The surface covered by this antibody Fv spans a helix and the neighbouring strands and loops of ferrous iron transport protein A from Clostridia.

Target: MRHIEKECTLNRLANGESGVVERIELTGRTKRRLIEMGITPGTQVYVRKRAPLGDPIEIMLRGYTLTIRGEDAMHIHVKGGDR

Starting Fv: VH: EVQLVQSGAEVKKPGASVKVSCKASGYTSDDYAAYWVRQAPGQGLEWIGEIMALNGKTNFNEKFKSRATLTVDTSTSTAYLELSSLRSEDTAVYYCARNSVQYYWGQGTLVTVSS VL: DIQMTQSPSSLSASVGDRVTITCKASQNIFNLLAWFQQKPGKAPKGLIRSAKSLESGVPSRFSGSGSGTDFTLTISSLQPEDFATYYCQQNLGLPITFGQGTKVEIK

Folding the sequences together gives this model.
């Protein structure tokens, strides 16, 4: 049976999971800020860790590490949540 | 769907510069990164760098940083690579690409550097 | 720089054979690895992202496995159109780097 890829939001990836950004379901300044941070469709992201309450989330992408808030991550749709 | 069309082949002398264009059709958004990769004859793939269309921010392979310029004209959906101080070892096919929901690649541009 | 080493450099196989190509990273890259296929005179084509995630439109005979430093691309039943060179690519660190390629020839 083939591995079935999940689509979920970035905040739902566990530590050690990765995904490919599919879309950002936000508009305006917040969406622009995420794109400027390098979170663009097609970007491979890896969740390194998160603070005790699940926020903020530390991710690795494009050769660097970012932290993002859970409230932003819940609007970033990803595919392929593998370890 | 997105199509990336690159400018035609170039023949240059050592010391010259070349500017390769990469025009996207059917896609006008500025939420992408444009990537450049080259391939010398019979060789593997070498990443040159990337540029964020929204703000022009770049990341370069250090090997090219002093000689390469990446730009994007969002009004024409065209990305550009300019490589200066050309040497014979810069002879290669130059590809533009976008990493989106799927990979999109241009057809490649052969740049030949010879006297 | 993160070096990516592919094995073998080339191979010959018959239609229907199971083909395995390996890629080894010089350091842990987690699962930030992609596979590309390139036919002569053509641009590369994406096959797999995040080590295992198949690109849209890629036949199910292609699969990826591995994490950390050791990765594998498998073609379960080689077809005539699979004659190509295959590259792995890491995207954990800058510069982005590719393996040297594996040429697959069909006998």
């Amino acid at each position: 049976m083939r591995h079935i890829e999940k689509e979920c939001t970035l905040n739902r990836l566990a530590n050690g999971e990765s995904g490919v950004v599919e879309r950002i379901e936000l508009t305006g300044r917040t969406k622009r800020r995420l794109i400027e941070m390098g979170i663009t469709p097609g970007t491979q992201v890896y969740v390194r860790k998160r603070a005790p309450l699940g926020d903020p989330i530390e991710i690795m992408l494009r050769g660097y590490t970012l932290t993002i808030r859970g409230e932003d991550a819940m609007h970033i749709h990803v595919k392929g949540g593998d370890r | 769907e997105v199509q990336l069309v690159q400018s035609g082949a170039e023949v240059k002398k050592p010391g010259a510069s070349v500017k390769v264009s990469c025009k996207a059709s059917g896609y006008t958004s500025d939420d992408y990164a444009a990537y450049w990769v080259r391939q010398a004859p019979g060789q593997g793939l070498e990443w040159i760098g990337e540029i964020m269309a929204l703000n022009g921010k770049t990341n370069f392979n250090e090997k090219f940083k002093s000689r390469a310029t990446l730009t994007v004209d969002t009004s024409t959906s065209t990305a550009y690579l300019e490589l200066s101080s050309l040497r014979s070892e810069d002879t290669a096919v130059y590809y533009c690409a976008r990493n989106s929901v799927q990979y999109y690649w241009g057809q490649g541009t052969l740049v030949t550097v010879s006297s | 720089d993160i070096q990516m080493t592919q094995s073998p450099s080339s191979l010959s196989a018959s239609v229907g054979d199971r083909v395995t190509i390996t890629c080894k990273a010089s350091q842990n890259i987690f699962n930030l690895l992609a596979w590309f296929q390139q036919k002569p005179g053509k641009a590369p084509k994406g096959l797999i992202r995040s080590a295992k995630s198949l690109e849209s439109g890629v036949p199910s005979r292609f699969s990826g496995s591995g994490s950390g430093t050791d990765f594998t691309l498998t073609i379960s039943s080689l077809q005539p159109e699979d004659f190509a060179t295959y590259y792995c690519q890491q995207n954990l660190g800058l510069p982005i780097t590719f393996g040297q390629g594996t040429k697959v020839e069909i006998k």

H: and L: mark the binder's heavy and light chains, numbered sequentially along each; unprefixed residues belong to the target. Every structure and every effect of a sequence change is inferred by computation, not measured. Each mutant is built on and compared with the template, the best design so far.

Do H:p.Tyr35Asp and L:p.Leu92Pro together compromise recognition of the target?

Result: Yes, predicted recognition is severely compromised, and no reliable pose emerges. H:Tyr35 had no stable target contact, while L:Leu92 in CDR-L3 rested on Met60 and shared a backbone hydrogen bond with Gly63. Proline may distort that loop, but either replacement could be responsible.

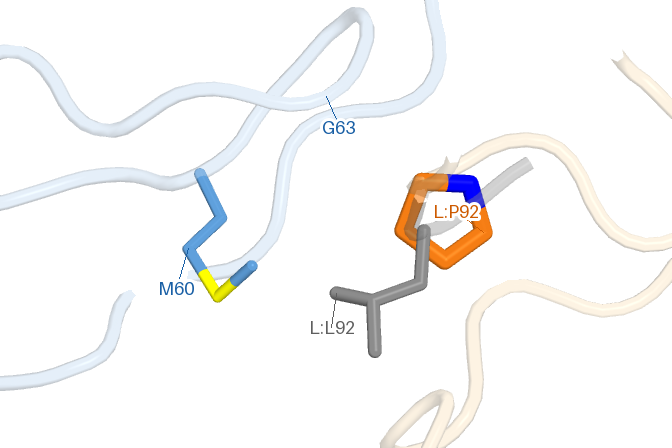
L:p.Leu92Pro beside Met60 and Gly63, with the old side chain gray, the new one orange and target residues blue. Each close-up shows one of several predicted models, with close polar atoms joined by dashes; only those that persist from model to model count as bonds in the text.

Statement: H:p.Leu54Arg with L:p.Leu54Trp would impair recognition. True?

Result: True, predicted recognition is greatly impaired, leaving the pose uncertain. H:Leu54 in CDR-H2 lay against helix residues Arg32, Ile35 and Glu36, and the L:Leu54 backbone hydrogen-bonded to Glu5. Arginine might be repelled by Arg32, though the tryptophan's effect cannot be separated.

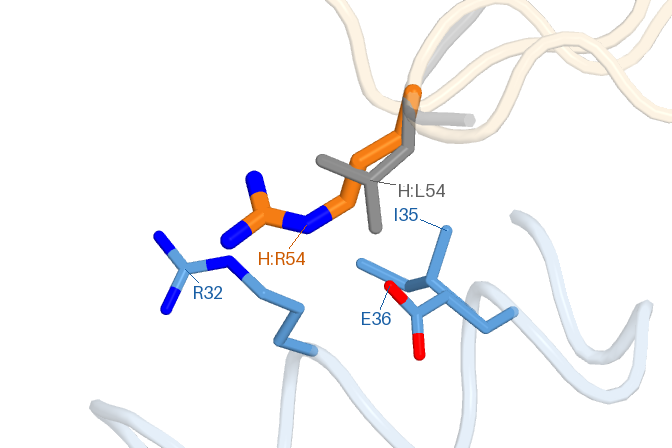
H:p.Leu54Arg, overlaid on the earlier pose, with Arg32, Ile35 and Glu36.

Does binding survive L:p.Ser50Tyr and L:p.Lys52Arg intact?

Result: No, modelled binding weakens sharply, with no dependable placement. In CDR-L2, the L:Ser50 backbone hydrogen-bonded to Gln44 and L:Lys52 leaned on Asp82. The larger side chains may crowd this patch.

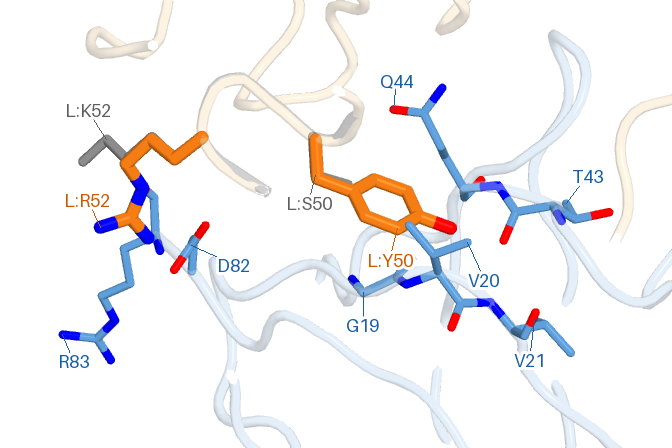
L:p.Ser50Tyr and L:p.Lys52Arg, overlaid on the earlier pose, near Val20, Gln44 and Asp82.

Does L:p.Phe30Leu compromise recognition?

Result: Yes, predicted recognition falls steeply, and the pose becomes unreliable. L:Phe30 in CDR-L1 packed against Tyr46 and Met60. Leucine is also hydrophobic, but probably cannot cover both as a broad, flat ring does.

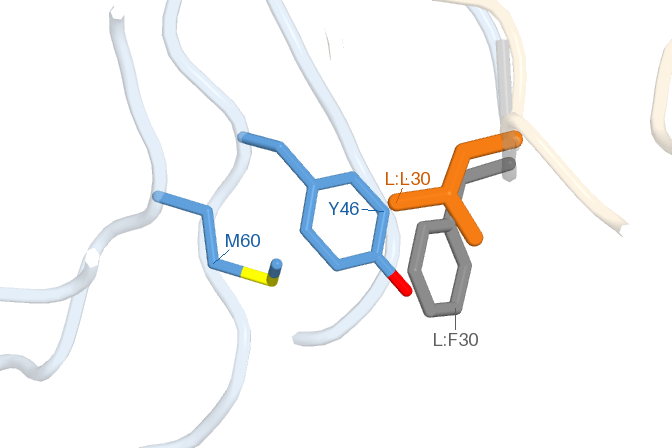
L:p.Phe30Leu with Tyr46 and Met60.

Statement: L:p.Leu32Thr would impair recognition. True?

Result: True, recognition is predicted to suffer. L:Leu32 in CDR-L1 touched Gln44 and Tyr46; the shorter, more polar threonine keeps only Gln44. Nearby contacts shift too, with framework residue L:Arg49 leaving Gln44 and L:Leu54 releasing Glu5. Nonpolar reach toward Tyr46 seems useful.

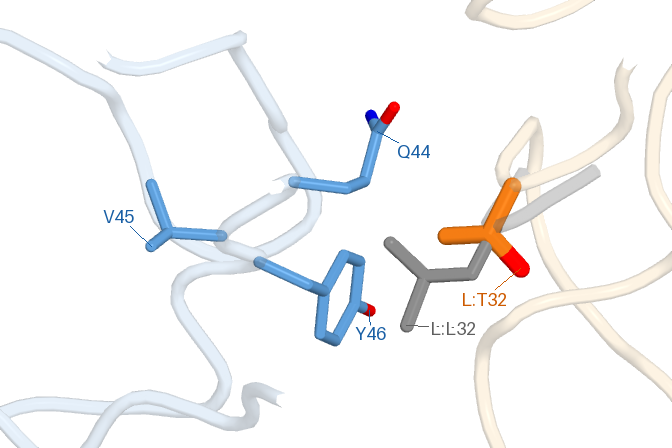
L:p.Leu32Thr with Gln44, Val45 and Tyr46.

Does binding survive H:p.Leu54Asn intact?

Result: No, predicted binding is much weaker, and no trustworthy pose is found. Asparagine is near leucine in size but polar, so it likely suits Ile35 and the hydrocarbon stems of Arg32 and Glu36 poorly.

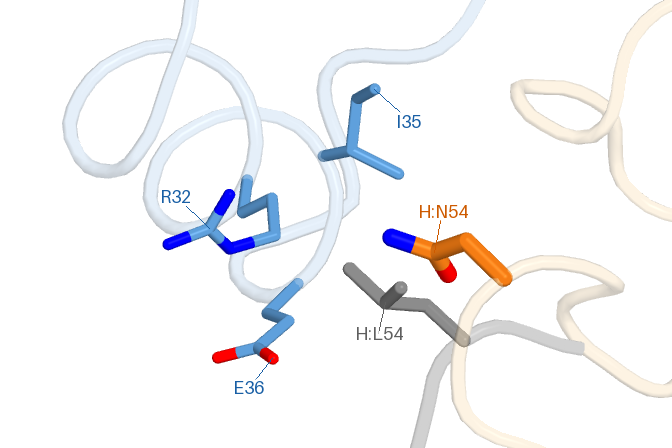
H:p.Leu54Asn with Arg32, Ile35 and Glu36.

Does L:p.Lys52Arg alone compromise recognition?

Result: Yes, computed recognition declines. Arginine retains the positive charge but not lysine's contact with Asp82, and L:Ser53 and L:Leu54 lose their hydrogen bonds to Glu5. The drop is smaller than with L:p.Ser50Tyr included, suggesting that tyrosine added harm of its own.

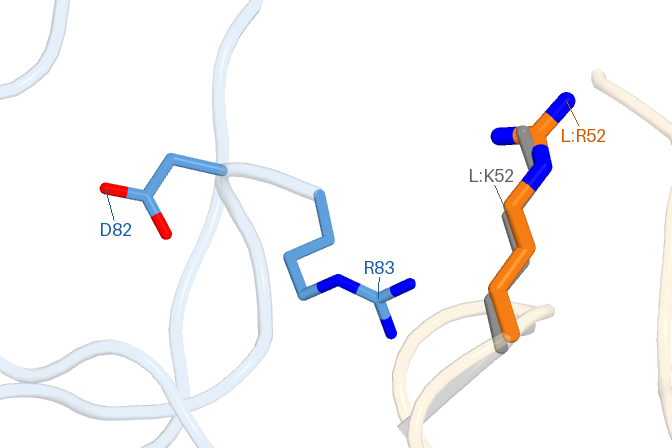
L:p.Lys52Arg with Asp82 and Arg83.

Statement: L:p.Phe30Val would impair recognition. True?

Result: True, predicted recognition is heavily impaired, without a credible pose. Valine is shorter still than leucine, reinforcing the inference that Tyr46 and Met60 need a large ring at this position.

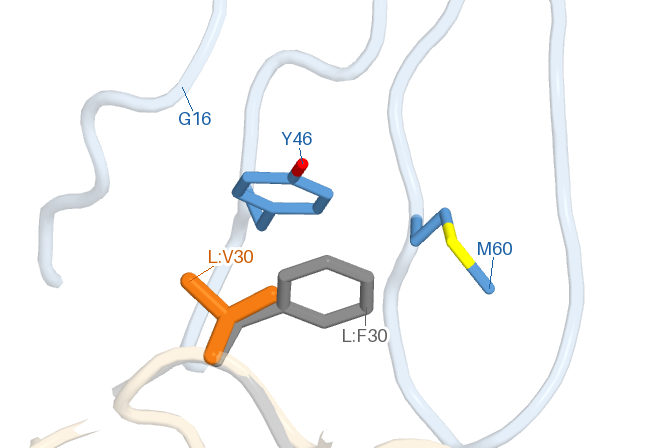
L:p.Phe30Val with Gly16, Tyr46 and Met60.

Does binding survive H:p.Ala33Tyr intact?

Result: Yes, and it is predicted to improve. Alanine in CDR-H1 only grazed Arg62, whereas tyrosine lies against Gly38, Thr40 and Arg62, apparently filling vacant space. H:Met52 gains Ile35 and Thr40, and L:Asn31 gains Tyr46, although H:Leu54 leaves Glu36 and the CDR-L2 hydrogen bonds to Glu5 disappear. This mutant becomes the template.

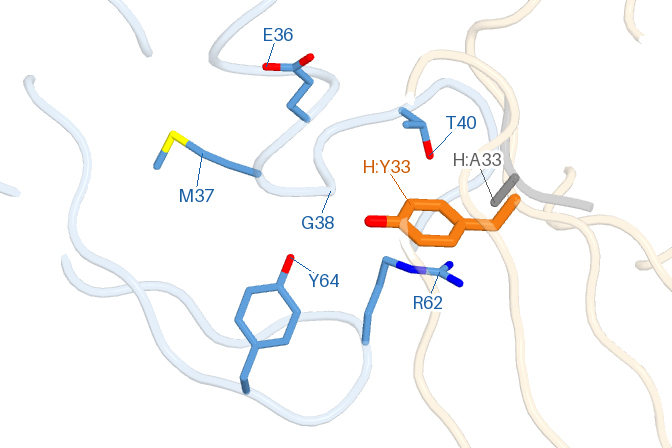
H:p.Ala33Tyr with Gly38, Thr40, Arg62 and Tyr64.

Do L:p.Phe30Leu and L:p.Ser50Arg together compromise recognition?

Result: Yes, modelled recognition worsens. Arginine trades serine's hydrogen bonds to Ser18 and Gln44 for salt bridges with Glu5 and Asp82 and packing on Gly19 and Val20. Leucine keeps Tyr46 but loses Met60, while L:Asn31 and L:Leu32 slip off Tyr46. Lost packing may outweigh the new charge pairs, but the arginine's own effect is unknown.

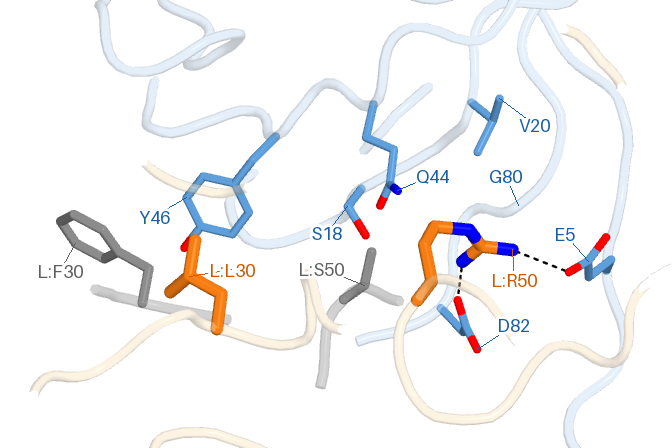
L:p.Ser50Arg and L:p.Phe30Leu with Glu5, Gln44, Tyr46 and Asp82.

Statement: L:p.Asn31Tyr would impair recognition. True?

Result: True, predicted recognition deteriorates greatly. Tyrosine keeps this CDR-L1 position's contact with Tyr46 and adds Ser18 and Arg83. Other contacts form at Gly42 and Gln44, while L:Ser50 loses its hydrogen bond to Gln44. These changes do not readily explain so large a fall.

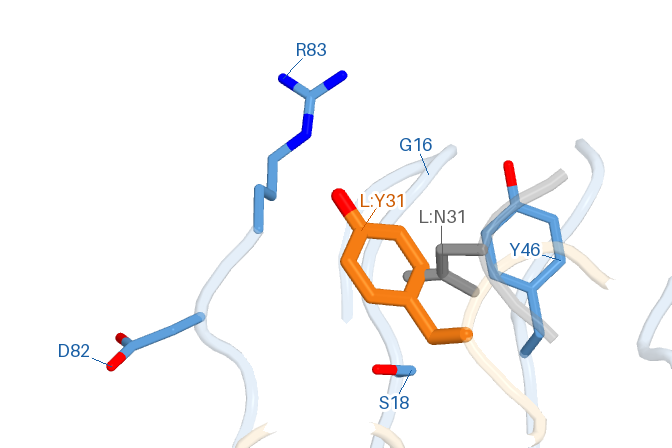
L:p.Asn31Tyr with Ser18, Tyr46 and Arg83.

Does binding survive H:p.Asp31Glu and L:p.Ser53Thr intact?

Result: Yes, and it is expected to strengthen. In CDR-H1, the longer glutamate reaches Lys31 for a salt bridge, keeping Ile35 but leaving Pro41. In CDR-L2, threonine preserves serine's hydrogen bond to Asp82 and also packs against it, plausibly through its extra methyl group. Either could explain the gain, and both enter the template.

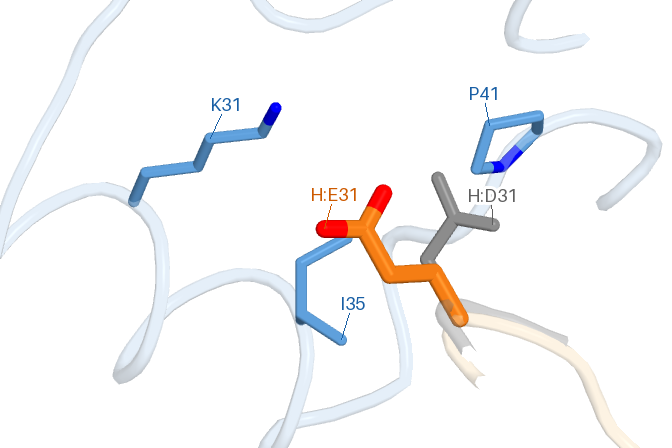
H:p.Asp31Glu with Lys31, Ile35 and Pro41.

Does L:p.Leu92Ala compromise recognition?

Result: No, predicted recognition improves. Leucine packed against Met60, whereas alanine merely brushes Met60 and Gly63. The contacts offer no clear reason, though a small side chain might let CDR-L3 settle more easily. The alanine is carried forward.

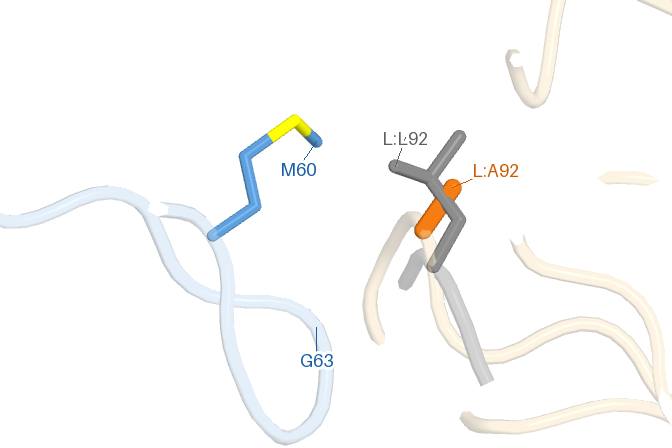
L:p.Leu92Ala with Met60 and Gly63.

Statement: H:p.Ser100Asp would impair recognition. True?

Result: True, computed recognition drops sharply. Serine in CDR-H3 just skimmed Gly42, and aspartate only skims Pro41 and Gly42. Elsewhere, H:Tyr33 loses its hydrogen bond to Arg62, and L:Arg49 shifts from salt bridges with Glu5 and Asp82 toward Gly42 and Gln44. The added negative charge may disturb this network.

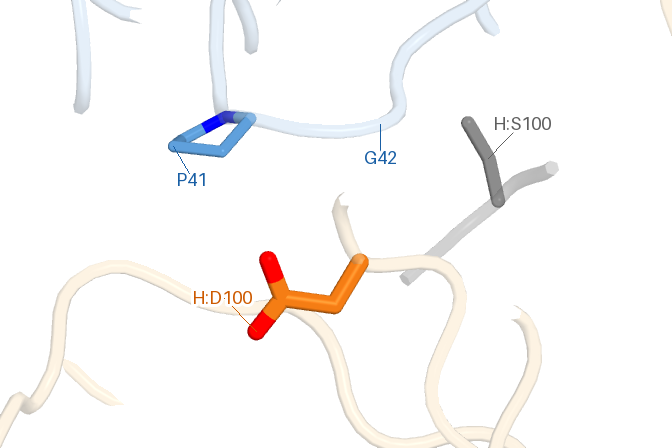
H:p.Ser100Asp with Pro41 and Gly42, the old binder overlaid on the new pose.

Does binding survive L:p.Lys52Ser intact?

Result: No, predicted binding weakens. In this template lysine hardly reaches Arg83, and serine hardly reaches Asp82, yet L:Arg49 and L:Ser50 lose their hold on Asp82. Since arginine also fared worse, lysine's shape as well as its charge may support the loop.

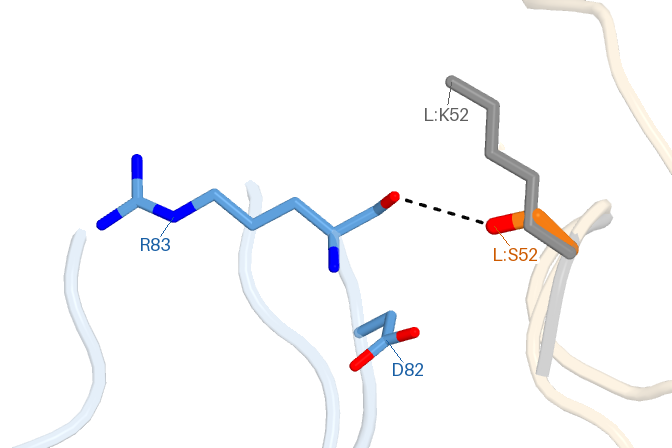
L:p.Lys52Ser with Asp82 and Arg83.

Do H:p.Asn55Leu and H:p.Ser100Asp together compromise recognition?

Result: Yes, modelled recognition is badly compromised. Leucine in CDR-H2 packs on Glu36, which asparagine scarcely met, but H:Leu54 leaves Ile35. Aspartate now hydrogen-bonds to the Gly42 and Gln44 backbone and touches Thr43 and Arg62. L:Arg49 again loses its salt bridges, pointing to the aspartate as the likely main cost.

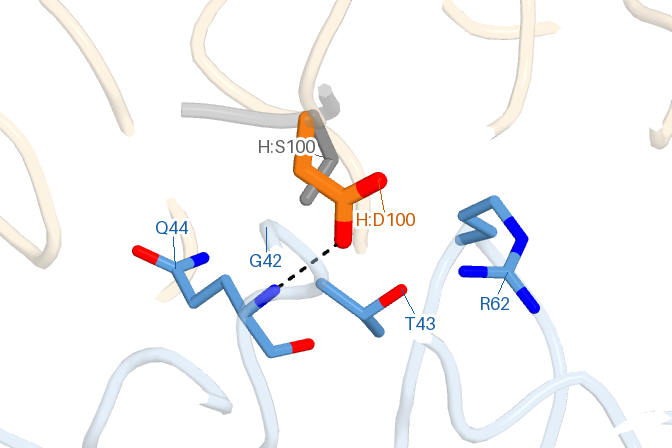
H:p.Ser100Asp with Gly42, Thr43, Gln44 and Arg62.

Statement: H:p.Asn55Leu with L:p.Lys52Ser would impair recognition. True?

Result: True, predicted recognition is reduced. Leucine again gains Glu36 as H:Leu54 loses Ile35, and serine, like lysine, only grazes Arg83. The serine was unfavorable alone, so the leucine brings no evident rescue, and its separate effect remains unknown.

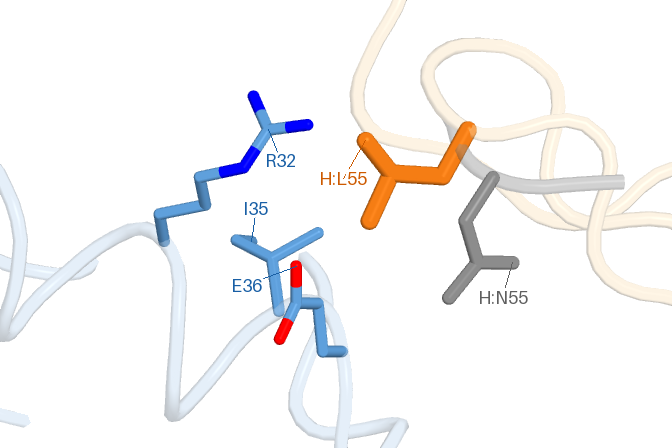
H:p.Asn55Leu with Arg32, Ile35 and Glu36.

The best design carries H:p.Asp31Glu, H:p.Ala33Tyr, L:p.Ser53Thr and L:p.Leu92Ala. It is predicted to recognize the target far better than the starting Fv, with a confidently modelled interface.

Final Fv: VH: EVQLVQSGAEVKKPGASVKVSCKASGYTSDEYYAYWVRQAPGQGLEWIGEIMALNGKTNFNEKFKSRATLTVDTSTSTAYLELSSLRSEDTAVYYCARNSVQYYWGQGTLVTVSS VL: DIQMTQSPSSLSASVGDRVTITCKASQNIFNLLAWFQQKPGKAPKGLIRSAKTLESGVPSRFSGSGSGTDFTLTISSLQPEDFATYYCQQNAGLPITFGQGTKVEIK

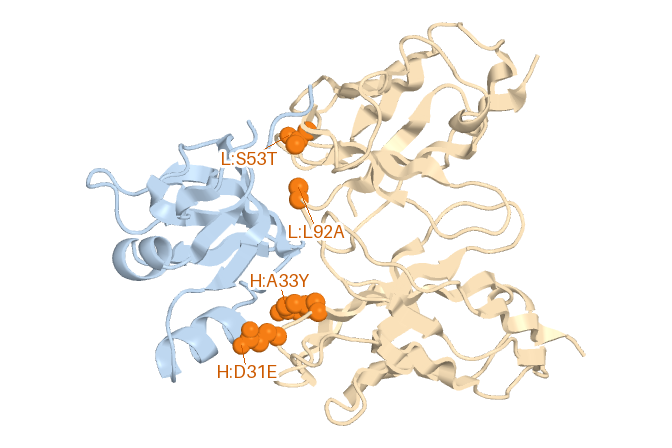
The final complex, with the target pale blue, the binder pale orange and side chains that differ from the start as orange spheres.

The predictions favor nonpolar cover on both sides of the site: an aromatic L:Phe30 and aliphatic L:Leu32 over Tyr46 and Met60, and H:Leu54 with H:Met52 against the helix at Ile35. Between them, Gly38, Thr40 and Arg62 suit the ring and hydroxyl of H:Tyr33.

Polar partners complete the modelled interface. Acidic H:Glu50 and H:Glu31 pair with Arg62 and Lys31, basic L:Arg49 pairs with Glu5 and Asp82, and the small hydroxyl residues L:Ser50 and L:Thr53 hydrogen-bond to Asp82. The predictions also favor alanine at L:92 and keeping L:Lys52.

They argue against smaller aliphatic residues at L:30, polar ones at H:54 or L:32, tyrosine at L:31 and aspartate at H:100. On this surface, added contacts often fail to help when established packing or salt bridges are lost.